Designing a minibinder against an Actinospica anti-sigma factor

The target, an anti-sigma factor from Actinospica: MAELTVLADKDYLPLARISAMQVAALLQLPLPQVADLRLAVDEACTTFLVAAPGRSVEPAAVSGGRLYLCYDRYPDHLLVTVRGAAPAMWPAQDELGWEMLQAVAASVGTEVADGIGTLTFIEPLEP

The starting binder, 63 residues long: PLVRFAARVLREIRGGDVRGARRVVFEVYKERLGIEEDDPDLDDYLEMAIYLAYRVEEQAAAA

The target site is mostly helical. It has basic residues (Lys10, Arg17, Arg38), acidic residues (Asp36, Asp42, Glu43, Asp94, Glu99) and nonpolar surface around Leu39, Leu96 and Met100. All structures and effects on binding here are computed, not measured. Each step mutates the parent, meaning the best design so far.

Q: Binder Tyr29 hydrogen-bonds to target Glu43, Leu33 rests against target Lys10, Thr46 and Leu49, and Tyr51 hydrogen-bonds to target Pro32 and Asp36. What follows from Tyr29 to Trp, Leu33 to Asn and Tyr51 to Ile?

A: Computed binding goes down, and the parent stays. Trp29 finds target Met100 and Ile51 meets target Pro32 and Ala35, but Asn33 makes only faint contact. The new packing probably cannot repay the lost hydrogen bonds and leucine contacts.

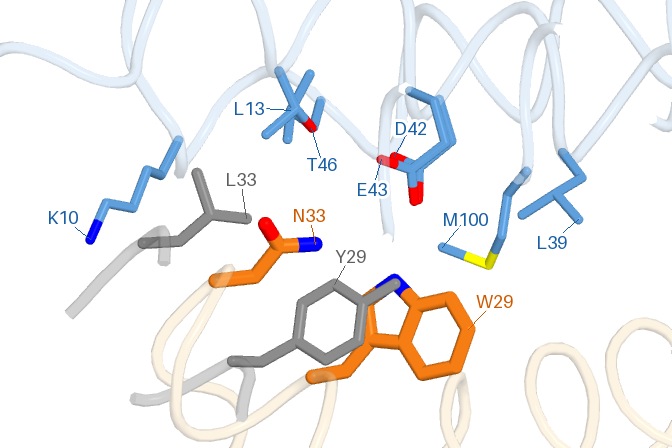
Leu33 to Asn and Tyr29 to Trp are shown with old side chains gray, new ones orange, and target residues, including Thr46 and Met100, blue. Here and below, any dashes link polar atoms that lie close in one sampled model; the discussion ignores those that don't recur across predictions.

Q: In binder helix 2, Val28 grazes target Leu96, while Arg32 forms salt bridges with target Glu43 and Asp94. What if both become Tyr?

A: Predicted affinity is lower. Tyr28 settles against target Leu96 and Met100 and hydrogen-bonds to the Gly97 backbone, but Tyr32 only brushes target Val50. Losing the salt bridges may outweigh the gains.

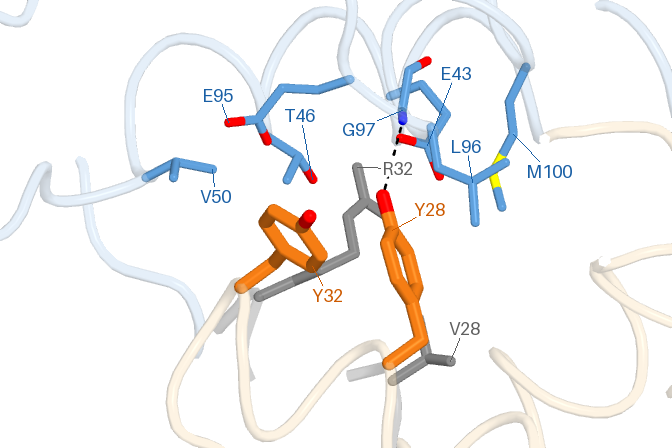
Val28 to Tyr and Arg32 to Tyr appear with target Glu43, Leu96 and Met100.

Q: Binder Arg55, in helix 3, pairs with target Asp36. How does Arg55 to Met fare?

A: It is predicted to be harmless, and the parent stays. Met55 lies against target Val104, while binder Gln59 loses its hydrogen bond. Nonpolar packing seems to offset the missing polar contacts.

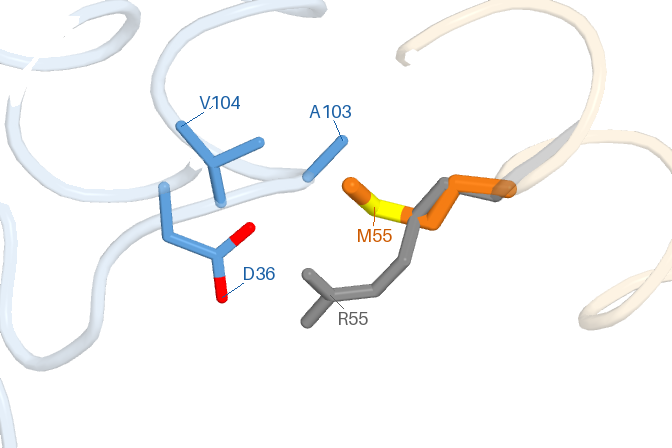
Arg55 to Met is shown with target Asp36 and Val104.

Q: Binder Arg32 bridges target Glu43 and Asp94, and Gln59 hydrogen-bonds to the backbone of target Ala103. What about Arg32 to Tyr with Gln59 to Tyr?

A: Computed binding goes down sharply. Tyr32 hydrogen-bonds to target Glu43, and Tyr59 finds no lasting partner. A neutral hydroxyl is probably a poor substitute for arginine's charge, though either mutation could contribute.

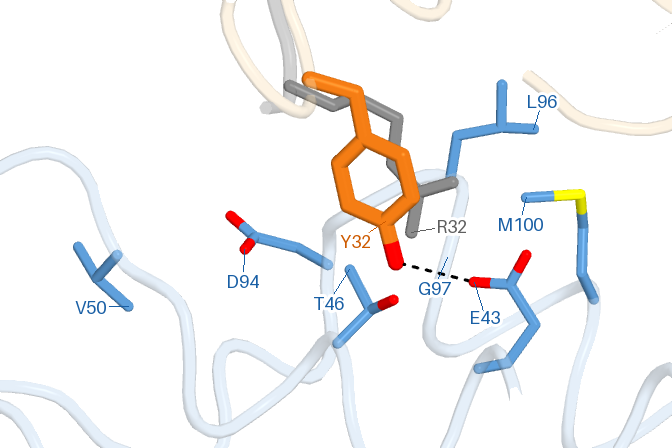
Arg32 to Tyr appears with target Glu43, Thr46 and Asp94.

Q: Binder Leu2 contacts target Leu96, Glu99 and Met100, Arg32 holds its salt bridges, and Leu33 sits against target Thr46. What comes of Leu2 to Pro, Arg32 to Lys and Leu33 to Phe?

A: The set is predicted to be very harmful. The binder cannot be placed reliably, so contacts offer no explanation. Proline lacks a backbone NH and might disrupt the hydrogen bond that Leu2 makes to target Glu99.

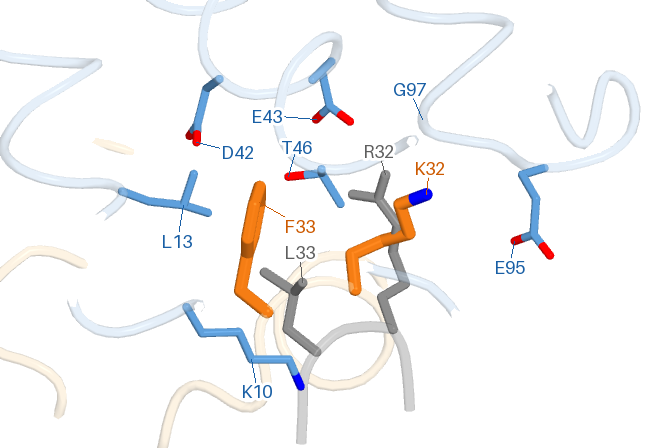
Leu33 to Phe and Arg32 to Lys are drawn with target Lys10, Glu43 and Thr46.

Q: Binder Leu33 lies against target Thr46, Tyr45 skims target Leu13, Arg17 and Asp42, and Glu47 pairs with target Arg38. What do Leu33 to Asn, Tyr45 to Phe and Glu47 to Arg do?

A: Predicted affinity is much lower. Phe45 leans on target Arg17, but Asn33 gives up packing and Arg47 faces the equally positive target Arg38. Repulsion plausibly adds to the cost of a looser fit.

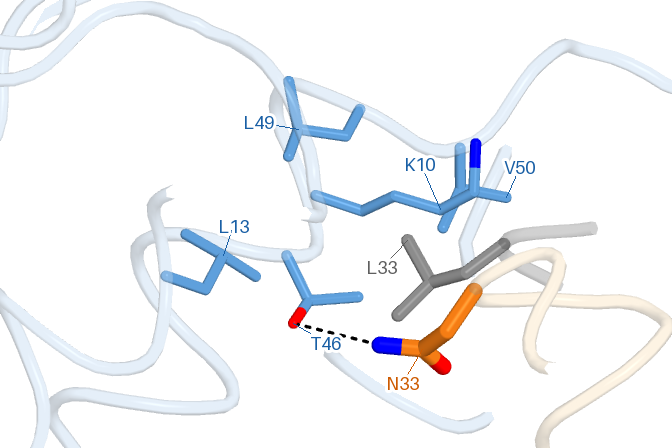
Leu33 to Asn is shown with target Lys10, Thr46 and Leu49.

Q: Binder Arg32 pairs with target Glu43 and Asp94, and loop residue Ile35 rests on target Lys10. What if both become Gln?

A: This is computed to be unfavorable. Gln32 meets target Thr46 without salt bridges, Gln35 has no stable contact, and binder Leu33 loses packing. This whole stretch appears to loosen.

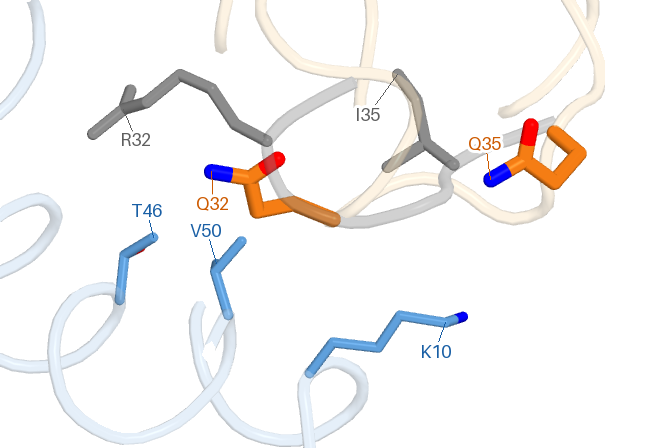
Arg32 to Gln and Ile35 to Gln appear near target Lys10 and Thr46, with the old binder overlaid on the new pose.

Q: Binder Tyr29 and Arg32 both engage target Glu43. How does Tyr29 to Arg with Arg32 to Glu fare?

A: Computed binding goes down. Arg29 forms a salt bridge with target Glu43, but Glu32 brings negative charge beside target Glu43 and Asp94, likely outweighing that benefit.

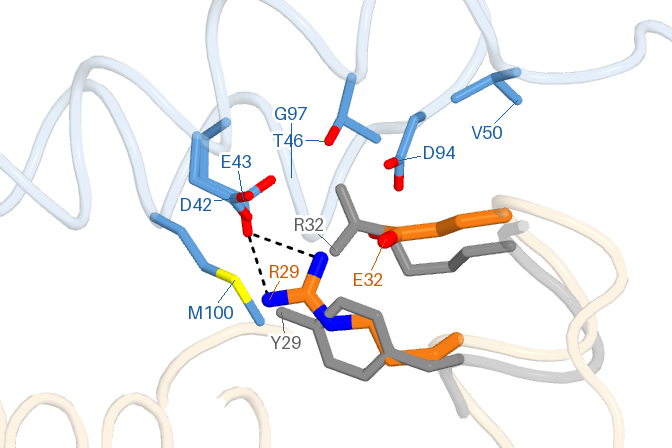
Tyr29 to Arg and Arg32 to Glu are drawn with target Glu43 and Asp94.

Q: Binder Leu52, in helix 3, nestles against target Leu39 and Met100. What does Leu52 to Tyr do?

A: The mutation is predicted to be harmful. Tyr52 keeps those partners and adds target Val104, yet binder Pro1, Asp41 and Met48 each lose some packing. The larger ring may shift how the binder sits.

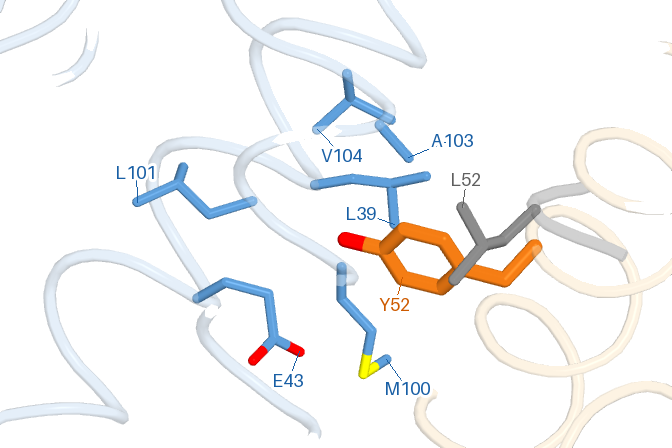
Leu52 to Tyr is shown with target Leu39, Met100 and Val104.

Q: Binder Pro1 touches target Glu95, Leu96 and Glu99, and Asp44 in helix 3 pairs with target Arg17. What follows from Pro1 to Met and Asp44 to Glu?

A: Computed binding goes up, and this becomes the parent. The Met1 backbone hydrogen-bonds to target Glu99, and Glu44 bridges target Arg38 as well as Arg17, presumably through its longer reach. Either mutation could account for the gain.

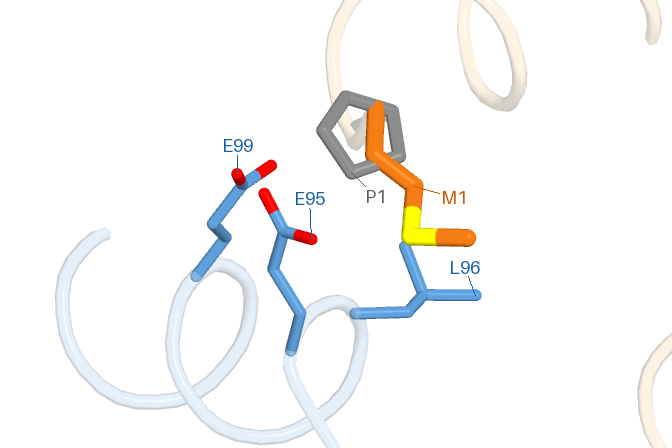
Pro1 to Met appears with target Glu95, Leu96 and Glu99.

Q: Binder Val24 and Ala60 have no lasting target contact, and Tyr45 skims target Leu13, Arg17 and Asp42. What about Val24 to Ile, Tyr45 to Arg and Ala60 to Leu?

A: Predicted affinity is higher, and all three carry forward. Arg45 forms a salt bridge with target Asp42, though close to the positive target Arg17. Ile24 and Leu60 still lack steady partners, but indirect effects are possible, so the source of the gain is unclear.

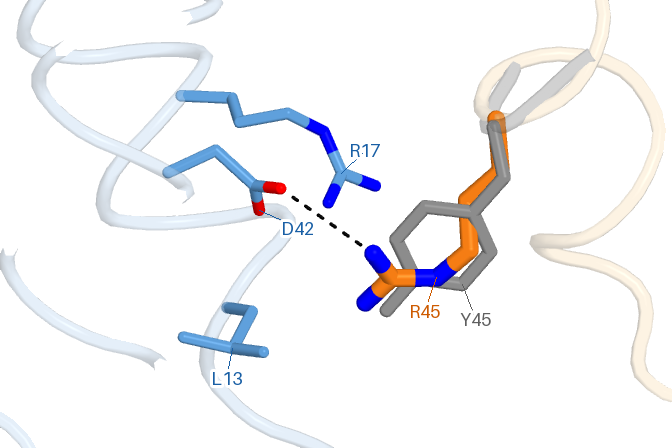
Tyr45 to Arg is shown with target Leu13, Arg17 and Asp42.

Q: Binder Arg32 bridges target Glu43 and Asp94, while Met48 lies across target Arg17, Arg38 and Leu39. What comes of Arg32 to Met and Met48 to Gln?

A: The pair is computed to be strongly unfavorable. Met32 makes only glancing contacts, while Gln48 keeps target Leu39 and hydrogen-bonds to target Asp42. Lost charge pairing and reduced packing may both matter.

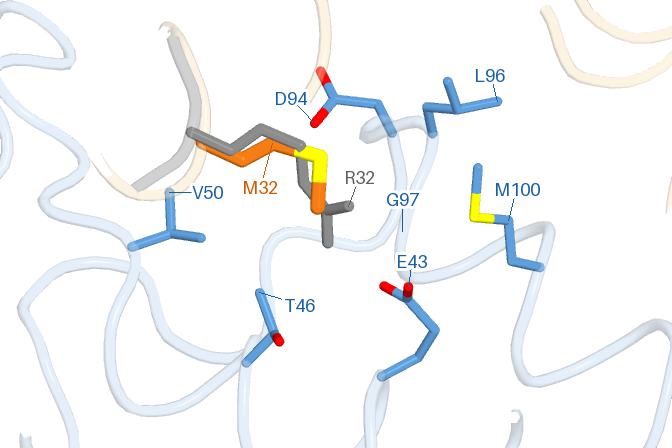
Arg32 to Met appears with target Glu43, Thr46 and Asp94.

Q: Binder Ile35 rests on target Lys10, and Tyr51 engages target Pro32, Ala35 and Asp36. What do Ile35 to Asp and Tyr51 to Thr do?

A: Computed binding is about level, and neither is kept. Binder Asp35 and Asp39 now pair with target Lys10, perhaps compensating for the small Thr51, which scarcely reaches target Ala35.

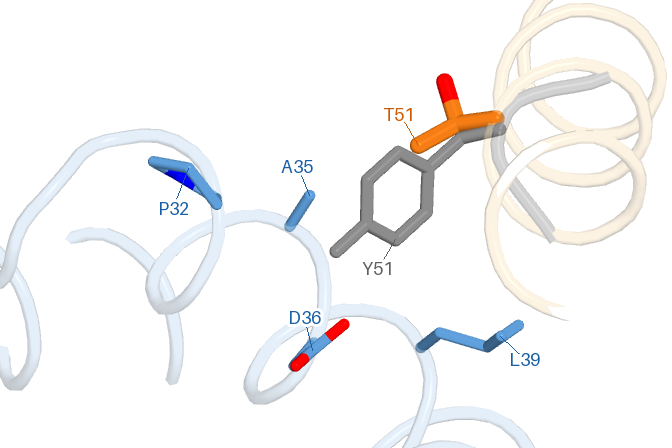
Tyr51 to Thr is drawn with target Pro32, Ala35 and Asp36.

Q: Binder Arg32 still pairs with target Glu43 and Asp94. What does Arg32 to Asp do alone?

A: Predicted affinity is lower, despite added packing elsewhere. The salt bridges vanish, and Asp32 lies near the negative target Glu95. This suggests that the acidic patch prefers a positive partner.

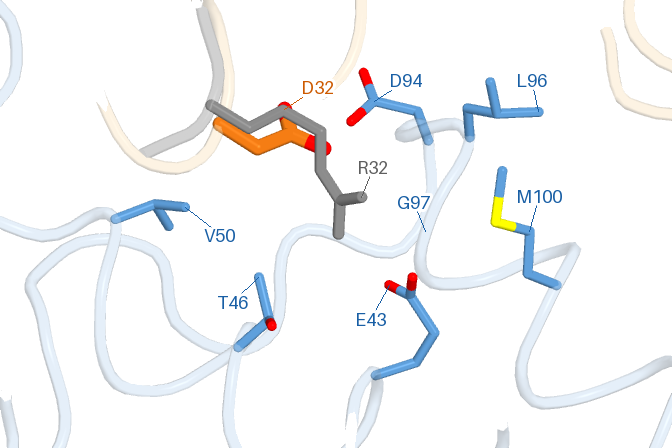
Arg32 to Asp is shown with target Glu43 and Asp94.

Q: Binder Arg45 pairs with target Asp42 and sits near target Arg17. How does Arg45 to Leu fare?

A: It is predicted to be helpful and joins the parent. Leu45 only brushes those residues, while binder Met48 gains packing against target Asp42. Relief from repulsion by target Arg17 may be worth more than the salt bridge.

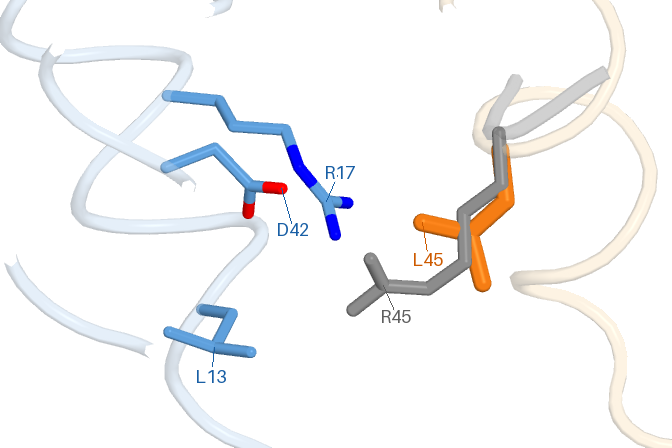
Arg45 to Leu appears with target Leu13, Arg17 and Asp42.

Q: Binder Asp39, in a loop, lightly touches target Lys10. What about Asp39 to Trp?

A: Computed binding goes down steeply. Trp39 lies against target Lys10, and the contacts do not explain the drop. The loop may prefer a small or acidic residue.

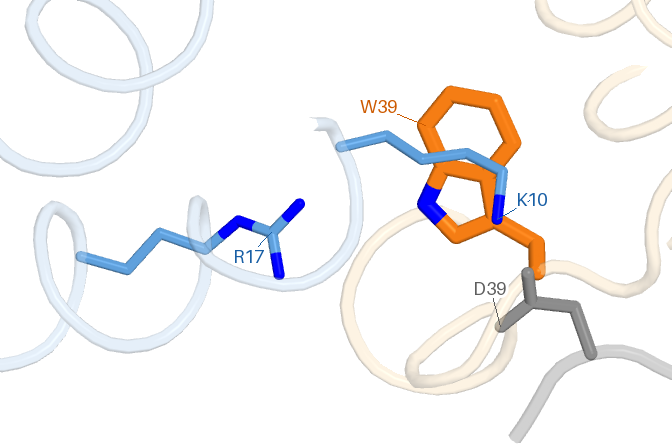
Asp39 to Trp is drawn with target Lys10 and Arg17.

Q: Binder Glu44 bridges target Arg17 and Arg38. What follows from Glu44 to Gln?

A: Predicted affinity is essentially unchanged, and Glu44 stays. Gln44 hydrogen-bonds to target Arg17, so a neutral polar group seems sufficient here.

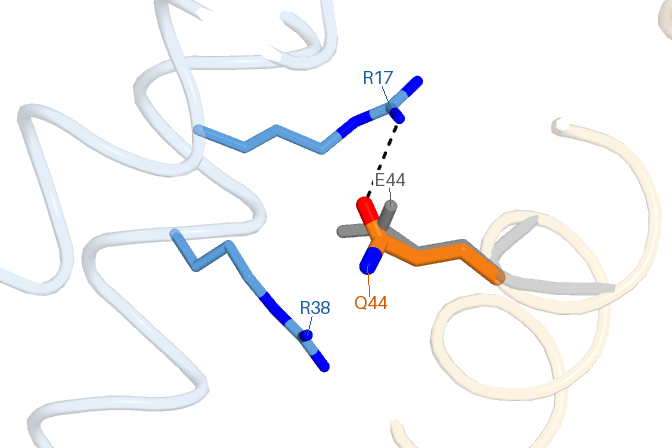
Glu44 to Gln is shown with target Arg17 and Arg38.

The best design carries Pro1 to Met, Val24 to Ile, Asp44 to Glu, Tyr45 to Leu and Ala60 to Leu. Its interface is confidently modelled, and its predicted binding is far better than at the start.

Its sequence: MLVRFAARVLREIRGGDVRGARRIVFEVYKERLGIEEDDPDLDELLEMAIYLAYRVEEQLAAA

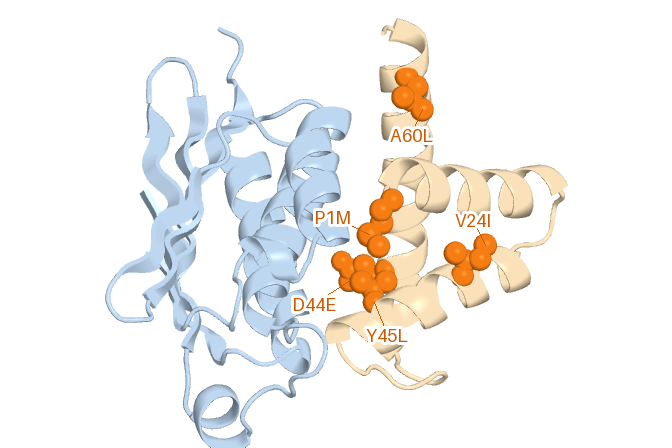
The final complex shows the target in pale blue and the binder in pale orange, with side chains changed from the start as orange spheres.

Against this target, the predictions favor a binder with Arg32 facing target Glu43 and Asp94. Every step that replaces it fares worse, although only Asp is tested alone. They also favor nonpolar side chains at binder Leu2, Leu33, Met48 and Leu52, a hydrogen bond from Tyr29 to target Glu43, and acidic Glu47 opposite target Arg38, with most of that evidence coming from combined mutations.

Binder position 44 accepts Glu or Gln, position 55 accepts Arg or Met, and position 45 does better with Leu than Arg. The predictions discourage placing like charges together, Tyr at binder position 52 and Trp at position 39, even where the larger ring adds contact.